User: The target is a bacterial DUF1858 domain-containing protein.

Target sequence: MNTTKKLVTKDSVIGDVIRENPGAKDVIQKYFGGGCFTCPGINMESISFGSMMHNLDPEKIVREINELAD

Starting minibinder: SLLLAQAREKARLMREFMKRVSEKQYKSDNVRVDVEMTRVGETEVEFLIVVTGLKPQPDPKINATRIKFLARWRLDGGKGSFMLFLLEARNQ

Predicted complex (target, then binder):
Amino acid sequence: MNTTKKLVTKDSVIGDVIRENPGAKDVIQKYFGGGCFTCPGINMESISFGSMMHNLDPEKIVREINELAD
Amino acid sequence: SLLLAQAREKARLMREFMKRVSEKQYKSDNVRVDVEMTRVGETEVEFLIVVTGLKPQPDPKINATRIKFLARWRLDGGKGSFMLFLLEARNQ
């Protein structure tokens, strides 16, 4: 059986990532802190952009999310 | 100060990013992003961000002509965080 999983990338929109990947919200909140995005904000903001705004490496965050619940 | 220097850098990055993303999502060549620093605190800076020139799309999630956000850059104990909050989304 060939299981296809859509990989999250640094250009993935945070809102989509949270909806599509169980546990991703916790990873994102761990790295971005207690900040809270409104629904329009999380539907516009990529992981790469959020990482840049927090002085973080987006590849580390993307890797952690893609390793969740495989 | 370091707070203000980083706040200005984040404002520039946010302006460039929002313009590019909004032009793609709203299929508009005329997107304008205005960022105004509205409050400077000891560890935090607030911005008003106004995105205009949007072309509403059939998708209800991208059905606006103008959007306003409140943004905050906080630099506390060497840890930086950027927060974005929707204030207003206006459609035609």

Expert: Every structure and outcome here comes from a prediction model, with no binding measured.

User: What does Lys10Arg do in the binder's first helix?

Expert: The starting design has no reliable placement on the target, so Lys10 has no assignable contacts. With arginine it is predicted to bind worse, and the mutation is dropped. The placement stays uncertain, leaving no contacts to explain why.

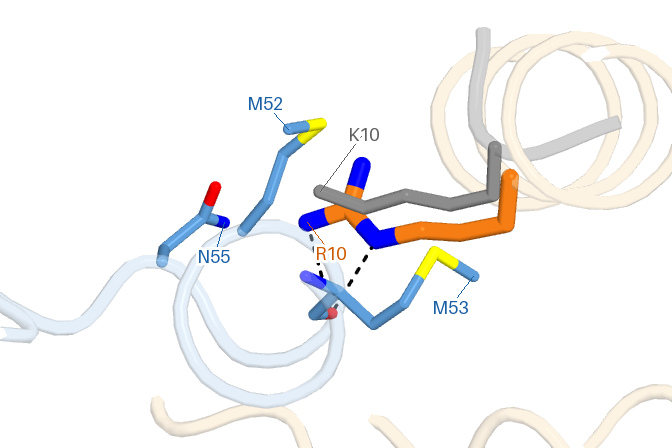
Lys10Arg, with the old side chain gray, the new one orange, and target Met52, Met53 and Asn55 blue. These views use one predicted model apiece and draw its polar contacts as dashes; the text follows the consensus of the predictions, so the two can differ.

User: What about Gly80Ala, in strand 4?

Expert: Gly80's partners are likewise unknown. The mutation is expected to help, and this design becomes the parent, the base for further mutations. The binder now has a defined position, with Ala80 against target His54 and Asn55. The methyl group may add contact while steadying a strand that glycine leaves flexible.

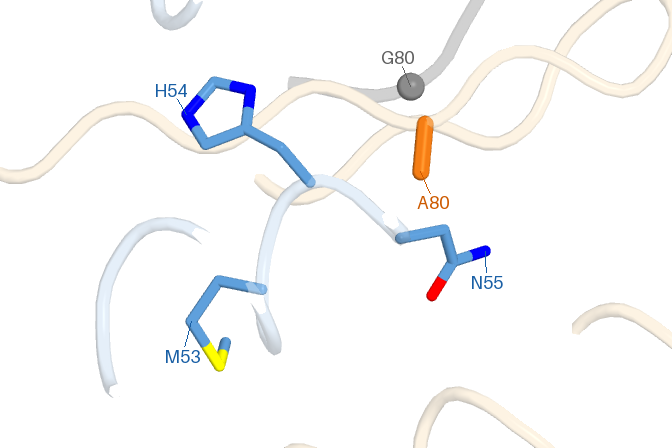
Gly80Ala beside target Met53, His54 and Asn55.

User: How does Met14Trp fare in helix 1?

Expert: Met14 rests against target Phe49 and Met53. The tryptophan design is predicted to bind worse, so the parent stands. Trp14 touches only Met53, and binder Trp73 loses its hydrogen bond to that residue's backbone. The rigid ring is probably too bulky for this patch.

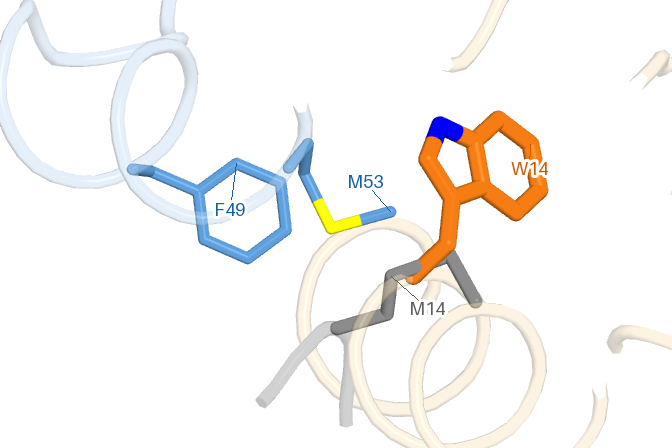
Met14Trp with target Phe49 and Met53.

User: And Phe17His, a turn along the helix?

Expert: Phe17 contacts target Met44, Glu45 and Phe49. Histidine is expected to help and is carried forward. It keeps the Phe49 contact and hydrogen-bonds to the Met44 backbone. Binder Met18 also reaches Met44, and binder Gln25 bonds to the backbone of target Asn43. A polar ring seems to suit a spot where exposed backbone borders hydrophobic side chains.

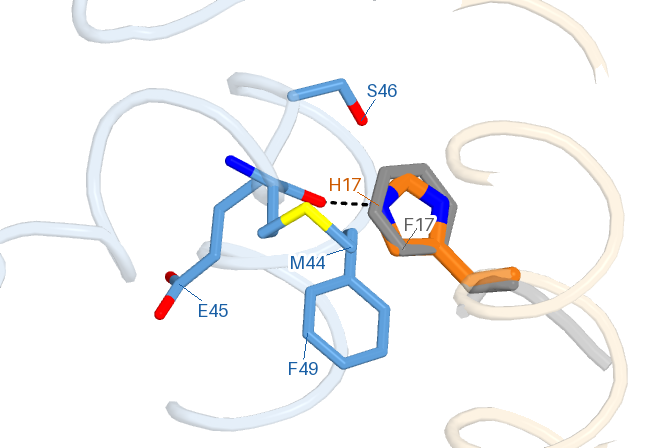
Phe17His among target Met44, Glu45, Ser46 and Phe49.

User: What happens with Met14Ile?

Expert: The parent's Met14 still lies against target Phe49 and Met53. This design is predicted to bind better and becomes the parent. Ile14 has the same partners, so the contacts alone don't explain the gain. A compact, less flexible side chain may fit where tryptophan seems too large.

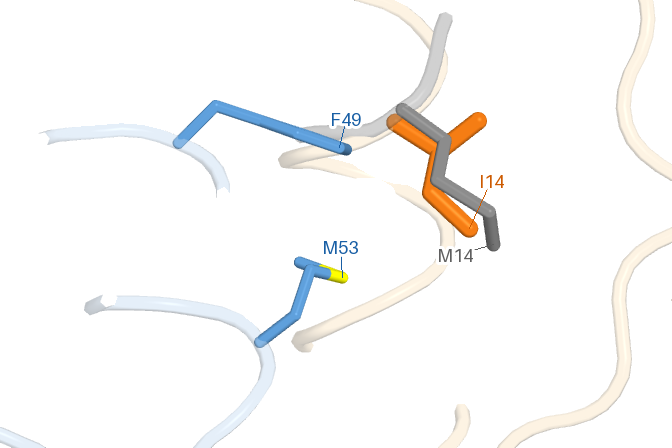
Met14Ile with target Phe49 and Met53.

User: What about Trp73Leu, in strand 3?

Expert: Trp73 donates a hydrogen bond to the backbone of target Met53. Replacing it is expected to hurt, so tryptophan stays. Leucine only grazes Met53, and its side chain has no donor, which probably accounts for the loss.

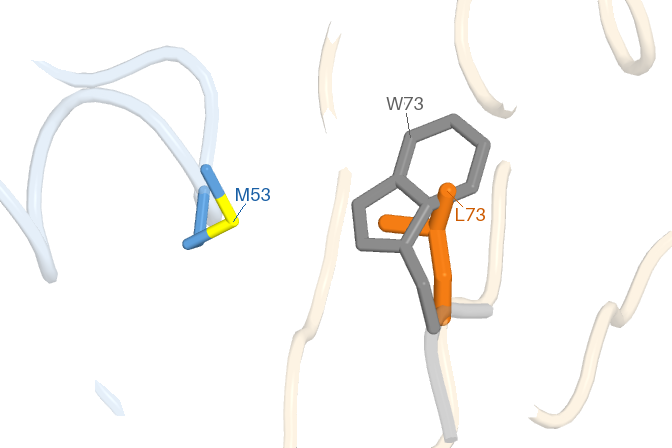
Trp73Leu next to target Met53.

User: How do His17Arg and Ser81Asp do together?

Expert: His17 bonds to the target's Met44 backbone and touches Phe49, while Ser81, in strand 4, brushes target Met53 and His54. The design is predicted to bind far worse, and neither mutation is kept. The binder no longer has a reliable placement. Losing the histidine's fit or adding charge near hydrophobic surface could be responsible, but the two mutations can't be separated.

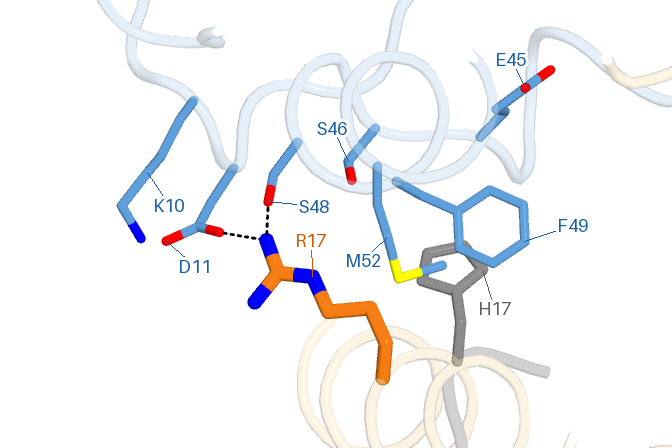
His17Arg with nearby target residues, including Glu45, Ser46, Phe49 and Met52.

User: And Leu84Val, in strand 4?

Expert: Leu84 touches target Pro40, and its backbone hydrogen-bonds to target Thr38. Predicted binding is about the same, and the parent stays. Valine only skims target Cys36, Cys39, Pro40 and Glu45, which suggests that this parent depends little on close contact here.

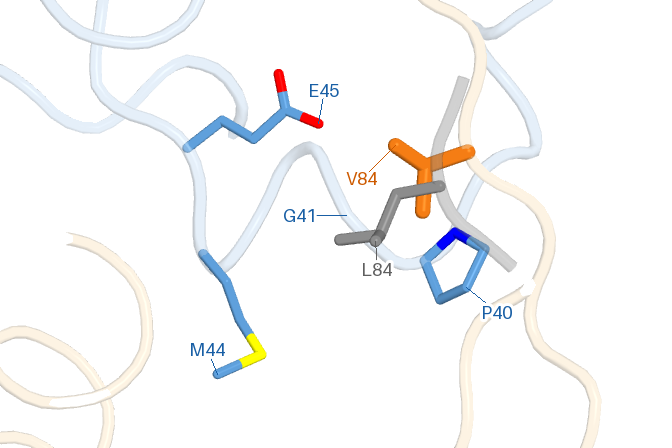
Leu84Val near target Pro40, Gly41, Met44 and Glu45.

User: What comes of Leu13Ile with Lys61Pro?

Expert: Leu13, in helix 1, contacts target Met52 and Met53, while Lys61, in a loop, has no consistent target partner. The pair is expected to help, and both enter the parent. Ile13 adds target Phe49, Pro61 meets target Asn43, and binder Phe85 reaches target Thr38. Fuller hydrophobic contact, a stiffer loop or both could explain the gain.

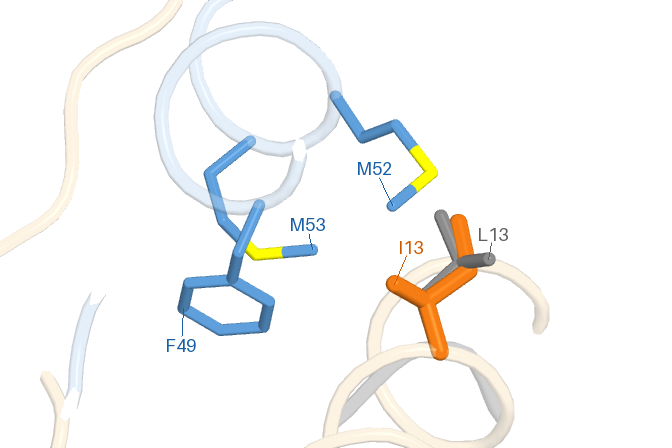
Leu13Ile with target Phe49, Met52 and Met53.

User: What does Lys10Leu do?

Expert: In this parent, Lys10 lies along target Met53 and hydrogen-bonds to target Asn55 and the Met52 backbone. With leucine the design is predicted to bind worse, so lysine remains. Leu10 keeps only the Met53 contact. Binder Gln6 also loses its bond to Asn55, and binder Ile13 leaves Met53. Further along, binder His17 switches its bond from the target's Met44 backbone to that of Ser46, and binder Val21 meets target Val13. The lysine's amino group likely helps hold the helix in position.

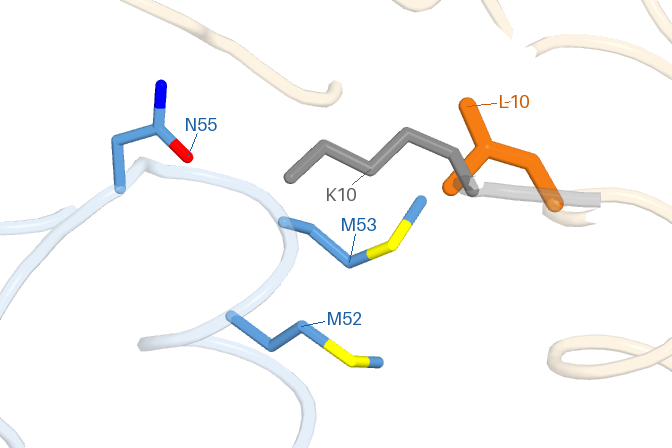
Lys10Leu beside target Met52, Met53 and Asn55.

User: How about Val51Ile and Met83Arg?

Expert: Val51, in strand 2, makes no lasting target contact, and Met83, in strand 4, touches target Gly35. This design is predicted to bind better and takes over as parent. Ile51 lightly touches target Met44, and Arg83 stays on Gly35. The binder's loop engages further, with Pro61 and Ile62 reaching Met44 and Ile62 also meeting target Pro40. In exchange, binder Phe69 leaves Pro40, binder Phe82 leaves target Glu45, and binder Leu84 loses its bond to target Thr38. The loop contacts may outweigh those losses, though neither mutation can be credited alone.

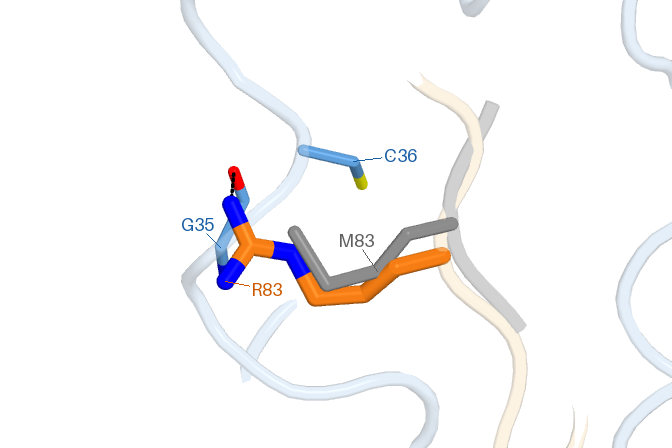
Met83Arg by target Gly35 and Cys36.

User: What about Ile62Gly with Phe69Tyr?

Expert: Ile62 covers target Pro40 and Met44, and Phe69, in strand 3, contacts target Gly41 and Met44. Together the mutations are expected to hurt, and both are discarded. Tyr69 touches Pro40 and Met44, but Gly62 has no steady partner. Binder Pro61 and Ile67 also come off Met44, although binder Phe82 and Leu84 gain contacts. A loop loosened by glycine is a plausible cause, but the tyrosine may contribute.

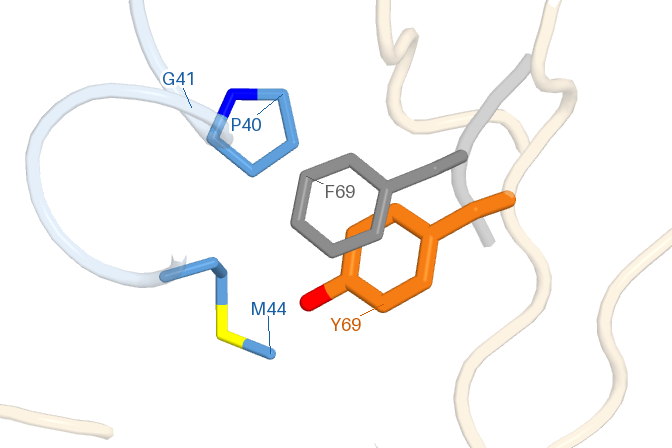
Phe69Tyr with target Pro40, Gly41 and Met44.

User: And Ile62Met with Ala80Glu?

Expert: Ile62 sits on target Pro40 and Met44. Ala80 touches target His54 and Asn55, with a hydrogen bond from its backbone to His54. The design is predicted to bind far worse, leaving the parent in place. Met62 contacts target Asn43 instead, and Glu80 keeps both neighbors but loses the bond. Binder Gln6 and Lys10 lose their bonds to Asn55, as does binder Gln25 to Asn43, despite new contacts elsewhere with target Val13 and Met44. The larger, charged glutamate may disrupt the network around Asn55, though its effect isn't isolated.

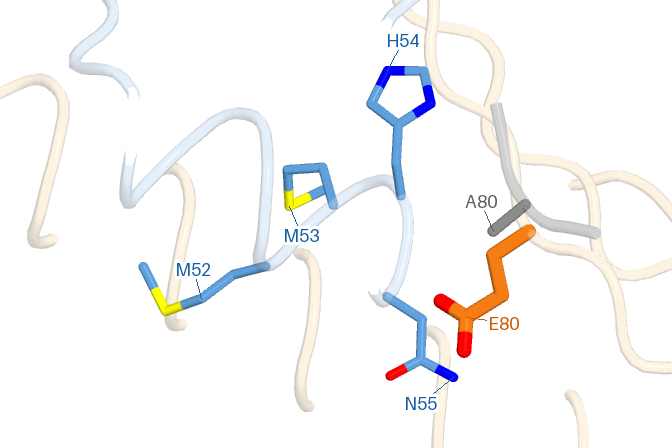
Ala80Glu among target Met52, Met53, His54 and Asn55.

User: What does Pro61His do in the loop?

Expert: Pro61 rests on target Asn43 and Met44. Histidine is expected to hurt, so proline is retained. His61 meets target Cys39 instead. Binder Ile62 loses target Pro40 and Met44, and binder Ile67 loses Met44, while binder Phe69 picks up Pro40. Proline probably shapes the loop so that its neighbors can reach the target.

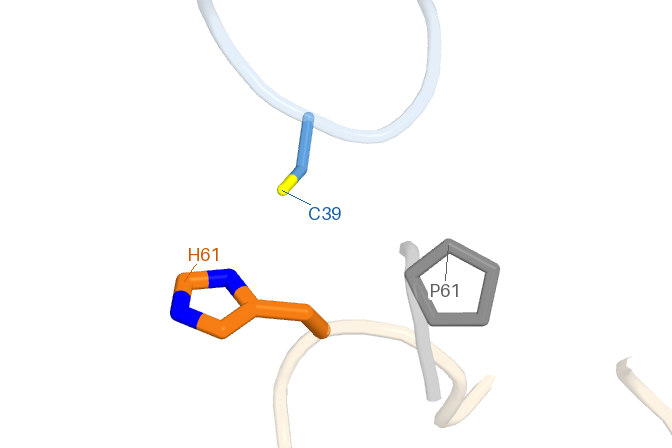
Pro61His near target Cys39, with the old binder overlaid on the new pose.

User: How do Ser81Asn and Leu84Met fare?

Expert: Ser81 just reaches target His54, and Leu84 now contacts target Gly41 and Glu45. The pair is expected to make little difference and isn't adopted. Asn81 brushes target Phe32 and His54, while Met84 keeps leucine's partners. Both positions seem to tolerate conservative changes.

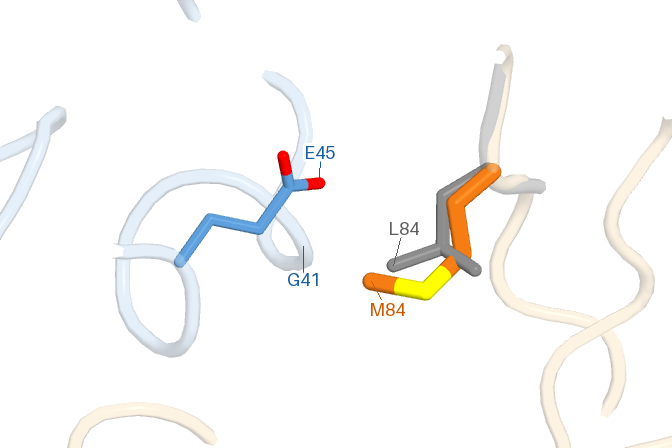
Leu84Met with target Gly41 and Glu45.

User: What if His17Phe and Pro61Lys restore two starting residues?

Expert: His17 bonds to the target's Met44 backbone and touches Glu45 and Phe49, while Pro61 contacts target Asn43 and Met44. This design is predicted to bind far worse, and the parent is unchanged. Phe17 touches target Met44, Glu45, Ser46 and Phe49 but cannot make the bond. Lys61 moves to target Cys39, and binder Ile62 and Ile67 lose the same contacts as with Pro61His. Given the single mutations at these positions, both changes likely contribute.

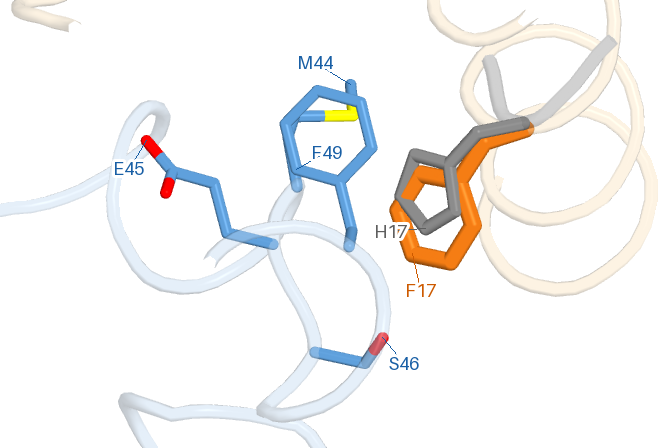
His17Phe among target Met44, Glu45, Ser46 and Phe49.

User: And Leu86Met, in strand 4?

Expert: Leu86 lies against target Pro40. The mutation is expected to hurt and isn't kept. Met86 still touches Pro40, joined by binder Phe69, but binder Pro61 loses target Asn43 and Met44, and binder Ile62 loses Met44. Leucine's branched shape may support the arrangement that keeps the loop engaged.

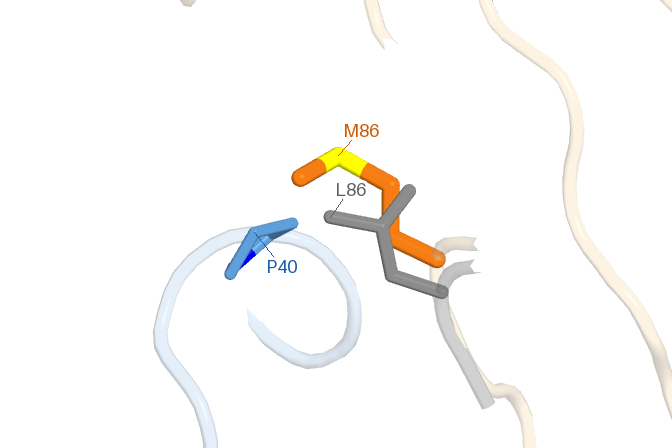
Leu86Met beside target Pro40.

User: Which design is best overall?

Expert: It is the one carrying Leu13Ile, Met14Ile, Phe17His, Val51Ile, Lys61Pro, Gly80Ala and Met83Arg. It is predicted to bind far better than the starting design, with a confidently modelled interface.

Final sequence: SLLLAQAREKARIIREHMKRVSEKQYKSDNVRVDVEMTRVGETEVEFLIVITGLKPQPDPPINATRIKFLARWRLDGGKASFRLFLLEARNQ

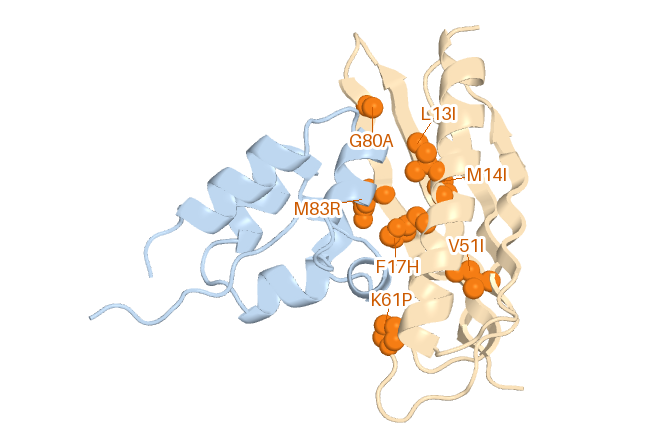
The final complex, with the target pale blue, the binder pale orange and the mutated side chains as orange spheres.

User: What does this target want from a binder?

Expert: The predictions favor hydrophobic cover on two target patches, with hydrogen bonds around their edges. The patch at Phe49, Met52 and Met53 takes binder Ile13, Ile14 and Phe82, with a compact, branched side chain preferred at 14. The patch at Pro40, Gly41 and Met44 takes binder Val21, Ile62, Ile67, Phe69 and Leu86, with proline at 61 apparently holding the loop against it.

For hydrogen bonds, the models favor donors that reach the target's backbone: binder Lys10 to Met52, His17 to Met44, Gln25 to Asn43 and Trp73 to Met53. Binder Gln6 and Lys10 also bond to target Asn55, beside a small alanine at 80 whose backbone bonds to target His54. Binder positions 81 and 84 allow some conservative variation.

The predictions argue against tryptophan at binder position 14, leucine at 10 or 73, phenylalanine at 17, histidine at 61, glycine at 80 and methionine at 86, and against arginine at 10 in the starting design. Arginine at 17, glycine or methionine at 62, tyrosine at 69 and acidic residues at 80 or 81 also look unfavorable, though only on the evidence of paired mutations.